The target is a plasmid stabilization protein from Candidatus Roizmanbacteria.

Target sequence: MRHVIFTDGFKKQANKLCRKNPSLRKQLAKQFQIFSLGEYSPPIRLHKLRGRRSTQYAIWIESDLRAIAVKDGDAYIFFELAAHDKY

Starting nanobody, numbered sequentially along the chain: QVQLVESGGGLAKPGGSLRLSCVATGTLSNVLAVGWYRQAPGKDRELVAEIRLASGTNYADSVKGRFTISRDDAKNAVYLQMSDLKSEDTAVYYCNIQLIARVSGYYDPPSYWGQGTRVTVSS

Predicted complex (target, then binder):
């Protein structure tokens, strides 16, 4: 089981995107449920970012959208939603 | 940009109490941790108390049971209630707020410090 935490910044971003694309709400919920179960699954695509962000992690949400986190102890703190080519 | 303003330091007698305050200006998004550190003359800066988003409240062993950290999100404020003060608590106390940097590696770690507030405990 992975411990998942969301910042206020993440929630604000997610609400904005979900207003524009309502189906994203269900997709976010699905992906974070899978991730929190601790499954290393190809649909999740958990990986470290490169370069100056190499201490941060990304998971796949849909299309080119990724959720980005830092790790603090055994918790993943998600703080950003971004297109893959934007980070 | 975040600015931190500390207050509440001063002189205290052993066994006394002080309340430190730290008020942050600006927008606080993606806060990882808030805390208080202290530095006595000739010593390294050390953690006193912190509230971490992931793991909650932590205290240095030397202050456990005597100090209480708290925060007020509506005021962007962090507090340190100090009780049963001892001479070894004499130090400059610093407020710290750690944010998660959005930009690649910037401000790694993006950590904001106050200017410090002096606490002196003497008979």

All structures and outcomes described here are computational predictions, assessed at the binding interface rather than measured.

The first candidate changes the binder's Arg52 to His in CDR2 and Ser104 to Trp in CDR3. Computed binding goes down sharply. The binder's Arg52 had formed a salt bridge with target Asp72, while Ser104 rested against the target's own Arg52. The candidate cannot be placed reliably, so its contacts are unknown and the loss cannot be divided between the changes.

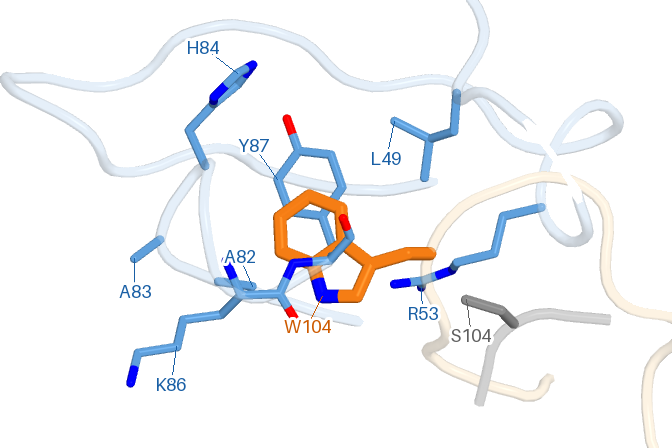
Ser104 to Trp, laid onto the earlier pose near target Arg53, His84 and Tyr87, with the old side chain gray, the new one orange and target residues blue. Dashes in these pictures mark polar contacts in a single prediction; the discussion ignores those that don't recur across predictions.

Changing Tyr106 to Val in CDR3 leaves predicted affinity about the same. Neither side chain touches the target consistently, and the starting design remains the current lead.

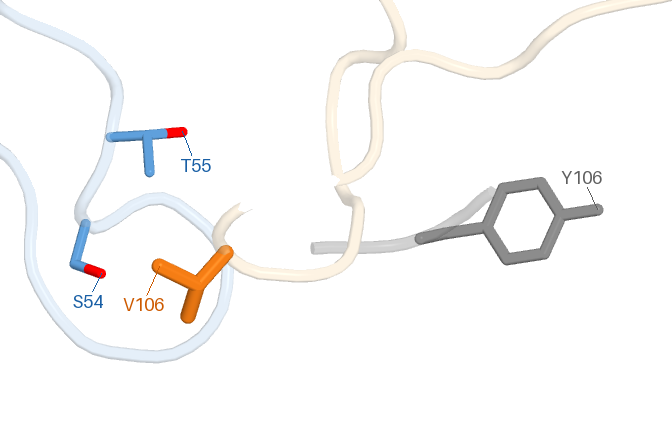
Tyr106 to Val near target Ser54 and Thr55, with the old binder laid onto the new pose.

With Ile100 to Val, also in CDR3, the modelled interaction is essentially unchanged. The shorter side chain keeps target Val70 and Phe79 but loses Ile77, which the binder's Leu32 now touches, perhaps in compensation. The change is not kept.

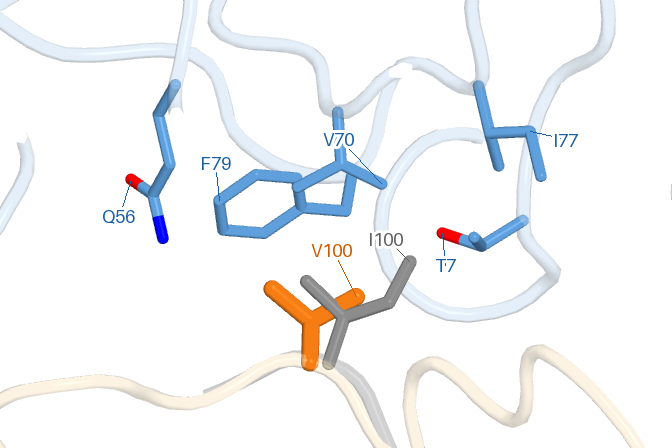
Ile100 to Val beside target Val70, Ile77 and Phe79.

The binder's Arg52 to His, tried alone, is expected to give a much weaker binder. No dependable pose emerges. Histidine is shorter than arginine and mostly uncharged, so it probably cannot sustain the salt bridge to target Asp72. This change alone could account for the first candidate's result.

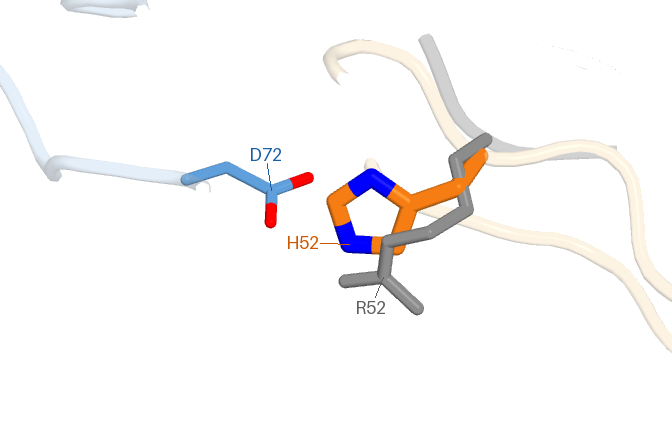
The binder's Arg52 to His, laid onto the earlier pose beside target Asp72.

The next candidate pairs Arg102 to Ile with Gly105 to Phe in CDR3, and predicted affinity is far lower. Arg102 had a salt bridge to target Glu80 and a backbone hydrogen bond to target Arg53, while Gly105 bonded backbone to backbone with target Arg52. Lost charge or added bulk could be responsible, but the new pose is too uncertain to tell.

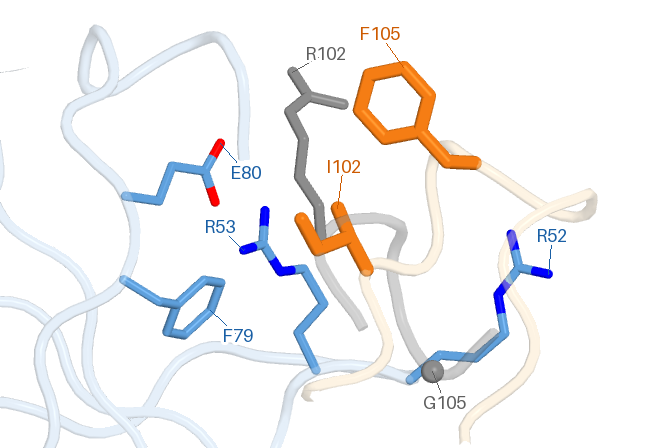
Arg102 to Ile and Gly105 to Phe, with target Arg52, Arg53, Phe79 and Glu80.

Ala54 to Tyr in CDR2, together with Gly105 to Gln, makes the modelled interaction weaker. Alanine sat against target Asp72, whereas tyrosine lies against His3, Ile5 and Ala75 and hydrogen-bonds to Asp74. Gln105 loses glycine's backbone bond to target Arg52. The tyrosine's wider reach thus brings no net benefit in this pairing.

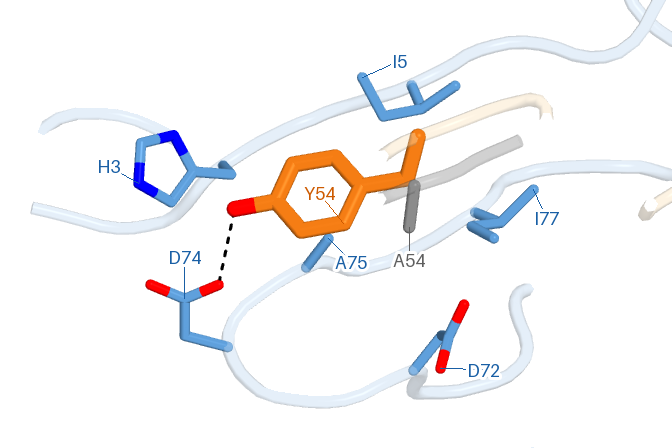
Ala54 to Tyr among target His3, Ile5, Asp72, Asp74 and Ala75.

When Leu53 to Ile in CDR2 accompanies Pro109 to Arg in CDR3, computed binding goes up. Ile53 retains leucine's contacts with target Ile5 and Ile77 and adds Thr7. Proline had no lasting contact, but arginine lies against target Val70 and hydrogen-bonds to the backbone of Lys71, suiting its long stem and polar tip. The binder's Asp108 also gains a hydrogen bond to target Thr55. Either change may help, and both enter the current lead.

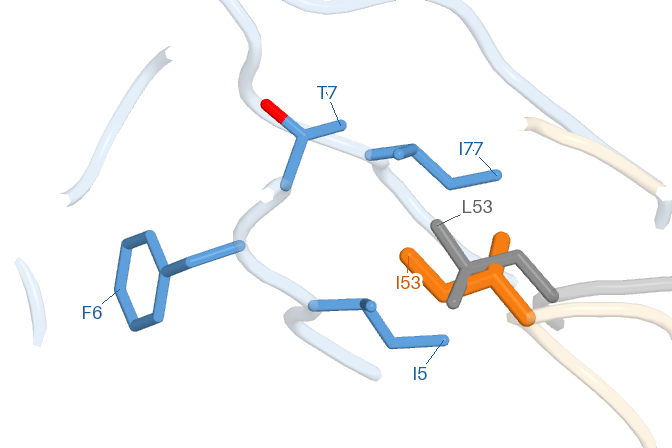
Leu53 to Ile beside target Ile5, Thr7 and Ile77.

Tyr106 to Val is tried again on this background, and predicted affinity is higher. Where tyrosine made no stable contact, valine nestles against target Arg52 and Arg53. The neighboring Tyr107 gains contacts with target Arg53 and Phe79 and a backbone hydrogen bond to Gln56, while Ala101 loses its bond to Gln56. The loop appears to reseat, and the earlier neutral result suggests that the benefit depends on Ile53, Arg109 or both. Val106 is carried forward.

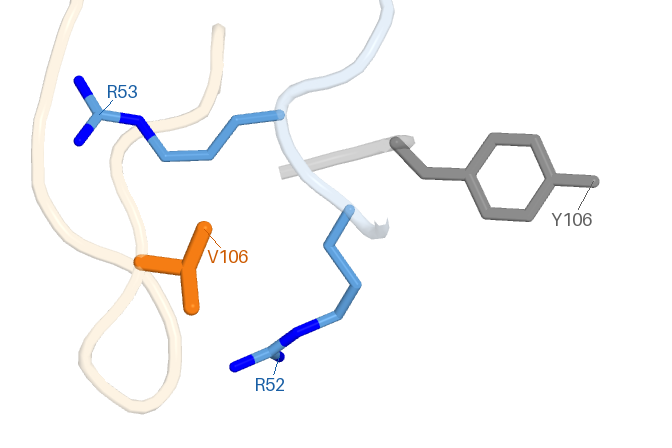
Tyr106 to Val beside target Arg52 and Arg53, with the old binder laid onto the new pose.

A candidate combining Ser29 to Gln in CDR1 with Ala54 to Tyr is expected to be a far weaker binder. Glutamine loses serine's backbone hydrogen bonds to target Asp8 and Gly9. Tyr54 again trades target Asp72 for His3, Ile5 and Ala75, and the binder's Arg52 loses its salt bridge. The ring may disturb the fit around Asp72, though its effect is not isolated.

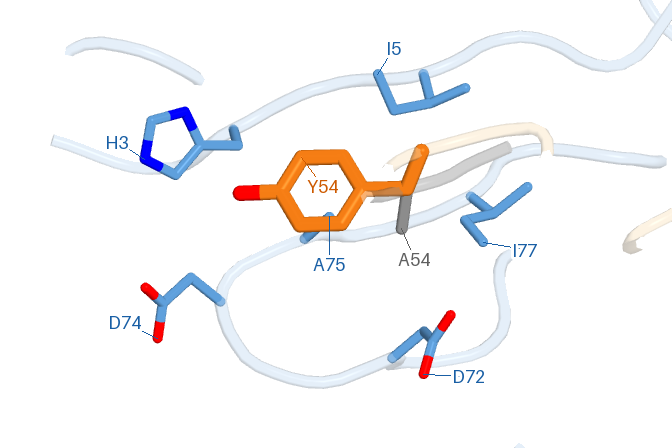
Ala54 to Tyr with target His3, Ile5, Asp72 and Ala75.

Ala54 to Gly with Ser104 to Asp sends computed binding down. Lacking alanine's methyl group, glycine leaves target Asp72 and only grazes Ile5. Asp104 loses serine's backbone hydrogen bond to target Arg52 and scarcely meets that residue, despite their opposite charges. Either loss could matter.

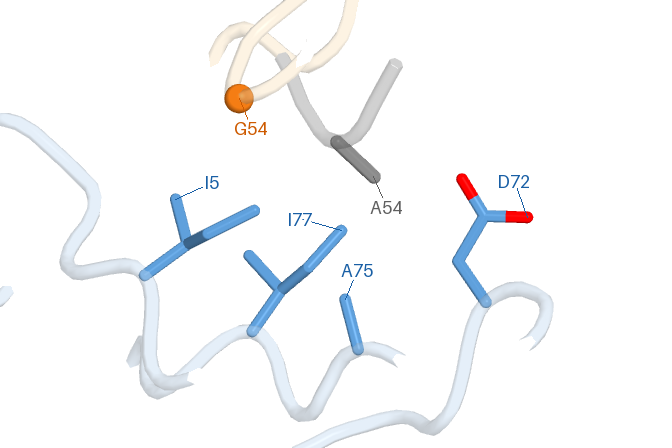
Ala54 to Gly near target Ile5, Asp72, Ala75 and Ile77.

With Leu32 to Trp in CDR1 and the binder's Arg52 to Lys, the modelled interaction gets weaker. Tryptophan keeps leucine's contact with target Ile77 and adds Asp72, and lysine preserves the salt bridge. However, the pose shifts, parting Val106 from target Arg53 and breaking Tyr107's bond to target Gln56. Keeping the charge pair is apparently not enough to hold the surrounding fit.

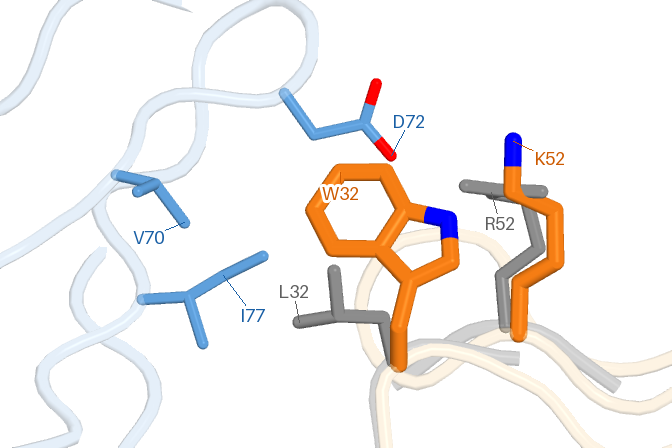
The binder's Leu32 to Trp and Arg52 to Lys, beside target Val70, Asp72 and Ile77.

Pairing the binder's Arg52 to Lys with Ile100 to Tyr gives much lower predicted affinity. Here lysine loses the salt bridge to target Asp72. Tyr100 keeps isoleucine's contacts with target Val70 and Phe79 and hydrogen-bonds to Gln56, but Tyr107 loses its own bond there, and the binder's Arg102 comes close to the like-charged target Arg53. The larger ring may be displacing its neighbors, although lysine could also contribute.

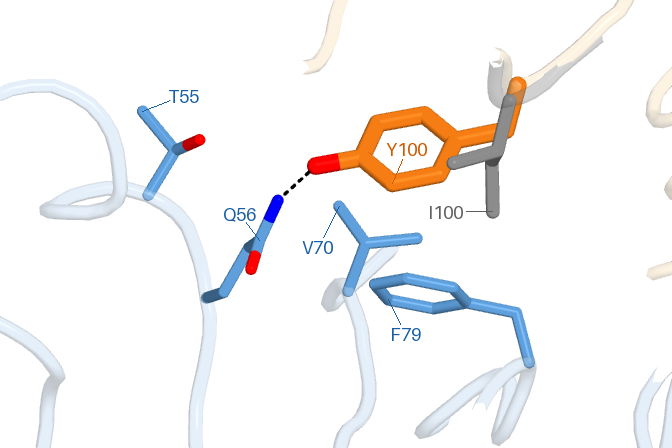
Ile100 to Tyr among target Thr55, Gln56, Val70 and Phe79.

Ser29 to Asp, on its own, is expected to make a stronger binder. Aspartate keeps the backbone hydrogen bonds to target Asp8 and Gly9, fits against Gly9 and Lys12, and forms a salt bridge with Lys12. A short acidic side chain seems well matched to this helix, adding a charge pair without disturbing the backbone. This candidate becomes the current lead.

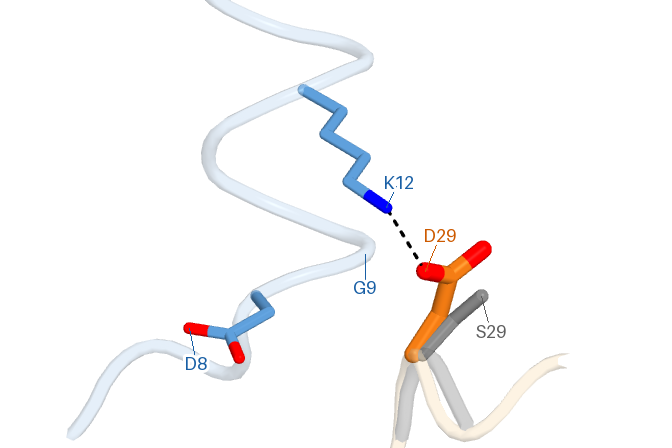
Ser29 to Asp beside target Asp8, Gly9 and Lys12.

For Val106 to Lys, computed binding goes down. Valine's contacts with target Arg52 and Arg53 disappear, and Tyr107 loses its hold on target Arg53 and Gln56. A positive side chain is plausibly unwelcome beside two arginines, and the backbone bonds regained by Ala101 and Arg102 do not appear to compensate.

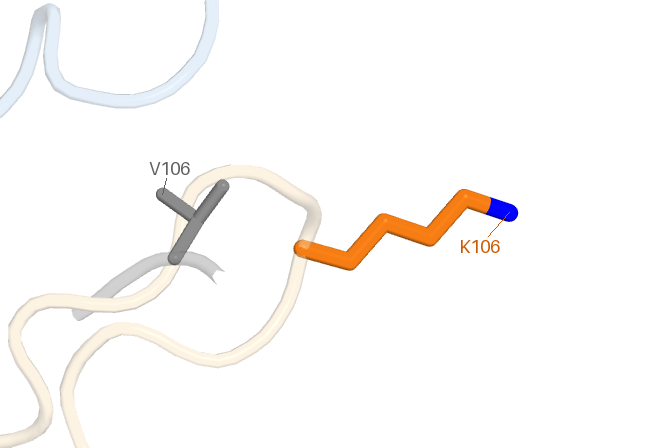
Val106 to Lys, with the old binder laid onto the new pose and no target residue near enough to draw.

Asn30 to Thr in CDR1, combined with Ile53 to Asn, makes the modelled interaction much weaker. Asn30 had hydrogen-bonded to target Thr7, and Ile53 had covered target Ile5, Thr7 and Ile77. A polar amide seems ill suited to that largely hydrophobic surface, but no trustworthy pose results, and either change could be the cause.

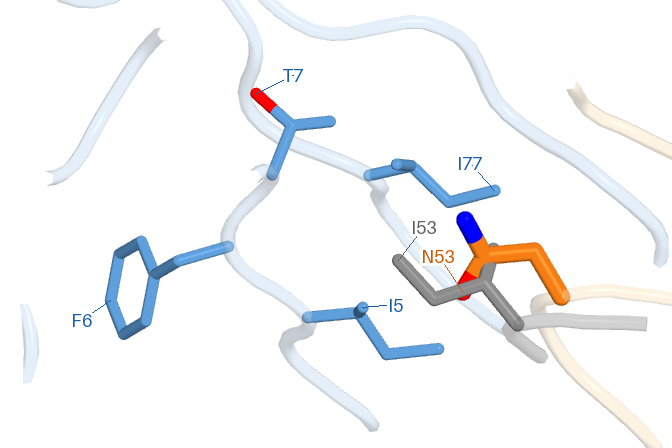
Ile53 to Asn beside target Ile5, Thr7 and Ile77.

After Asp108 to Tyr in CDR3, predicted affinity is far lower. Aspartate only brushed target Gln56, and tyrosine makes no persistent contact, so direct contacts do not explain the drop. Val106 loses target Arg53, and Tyr107 loses its bond to target Gln56 and its contact with Glu80, suggesting that Asp108 supports the loop's shape.

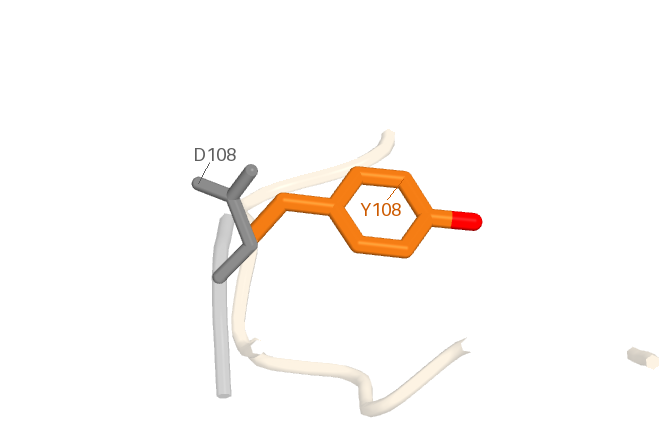
Asp108 to Tyr, with no target residue near enough to draw.

The best design overall carries Ser29 to Asp, Leu53 to Ile, Tyr106 to Val and Pro109 to Arg. It is expected to be a far stronger binder than the starting nanobody, and its interface is predicted with confidence.

Final sequence: QVQLVESGGGLAKPGGSLRLSCVATGTLDNVLAVGWYRQAPGKDRELVAEIRIASGTNYADSVKGRFTISRDDAKNAVYLQMSDLKSEDTAVYYCNIQLIARVSGVYDRPSYWGQGTRVTVSS

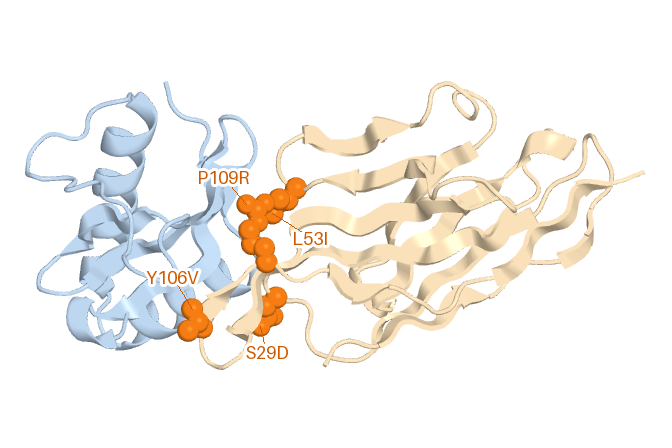
The final complex, with the target pale blue, the binder pale orange and side chains that differ from the start as orange spheres.

The predictions favor a binder that covers the target's hydrophobic strands with modest aliphatic side chains: Ile53 on Ile5 and Ile77, Leu32 on Val70 and Ile77, and Ile100 on Val70 and Phe79, where valine served equally well in the starting design. Around this patch, they favor the binder's Arg52 and a small Ala54 at target Asp72, Asn30 at target Thr7, and an acidic residue 29 facing target Lys12. In CDR3, they favor Ser104 and a compact, uncharged Val106 against the target's arginine loop, Tyr107 on target Phe79 and Glu80, and Arg109 reaching target Val70 and Lys71, with Asp108 retained.

The predictions most clearly disfavor histidine at binder position 52, lysine at 106 and tyrosine at 108, each tested alone. Large aromatics at 32, 54 and 100, lysine at 52, glycine at 54, a polar residue at 53 and replacements for Gly105 also appear in candidates with lower predicted affinity, though only alongside other changes.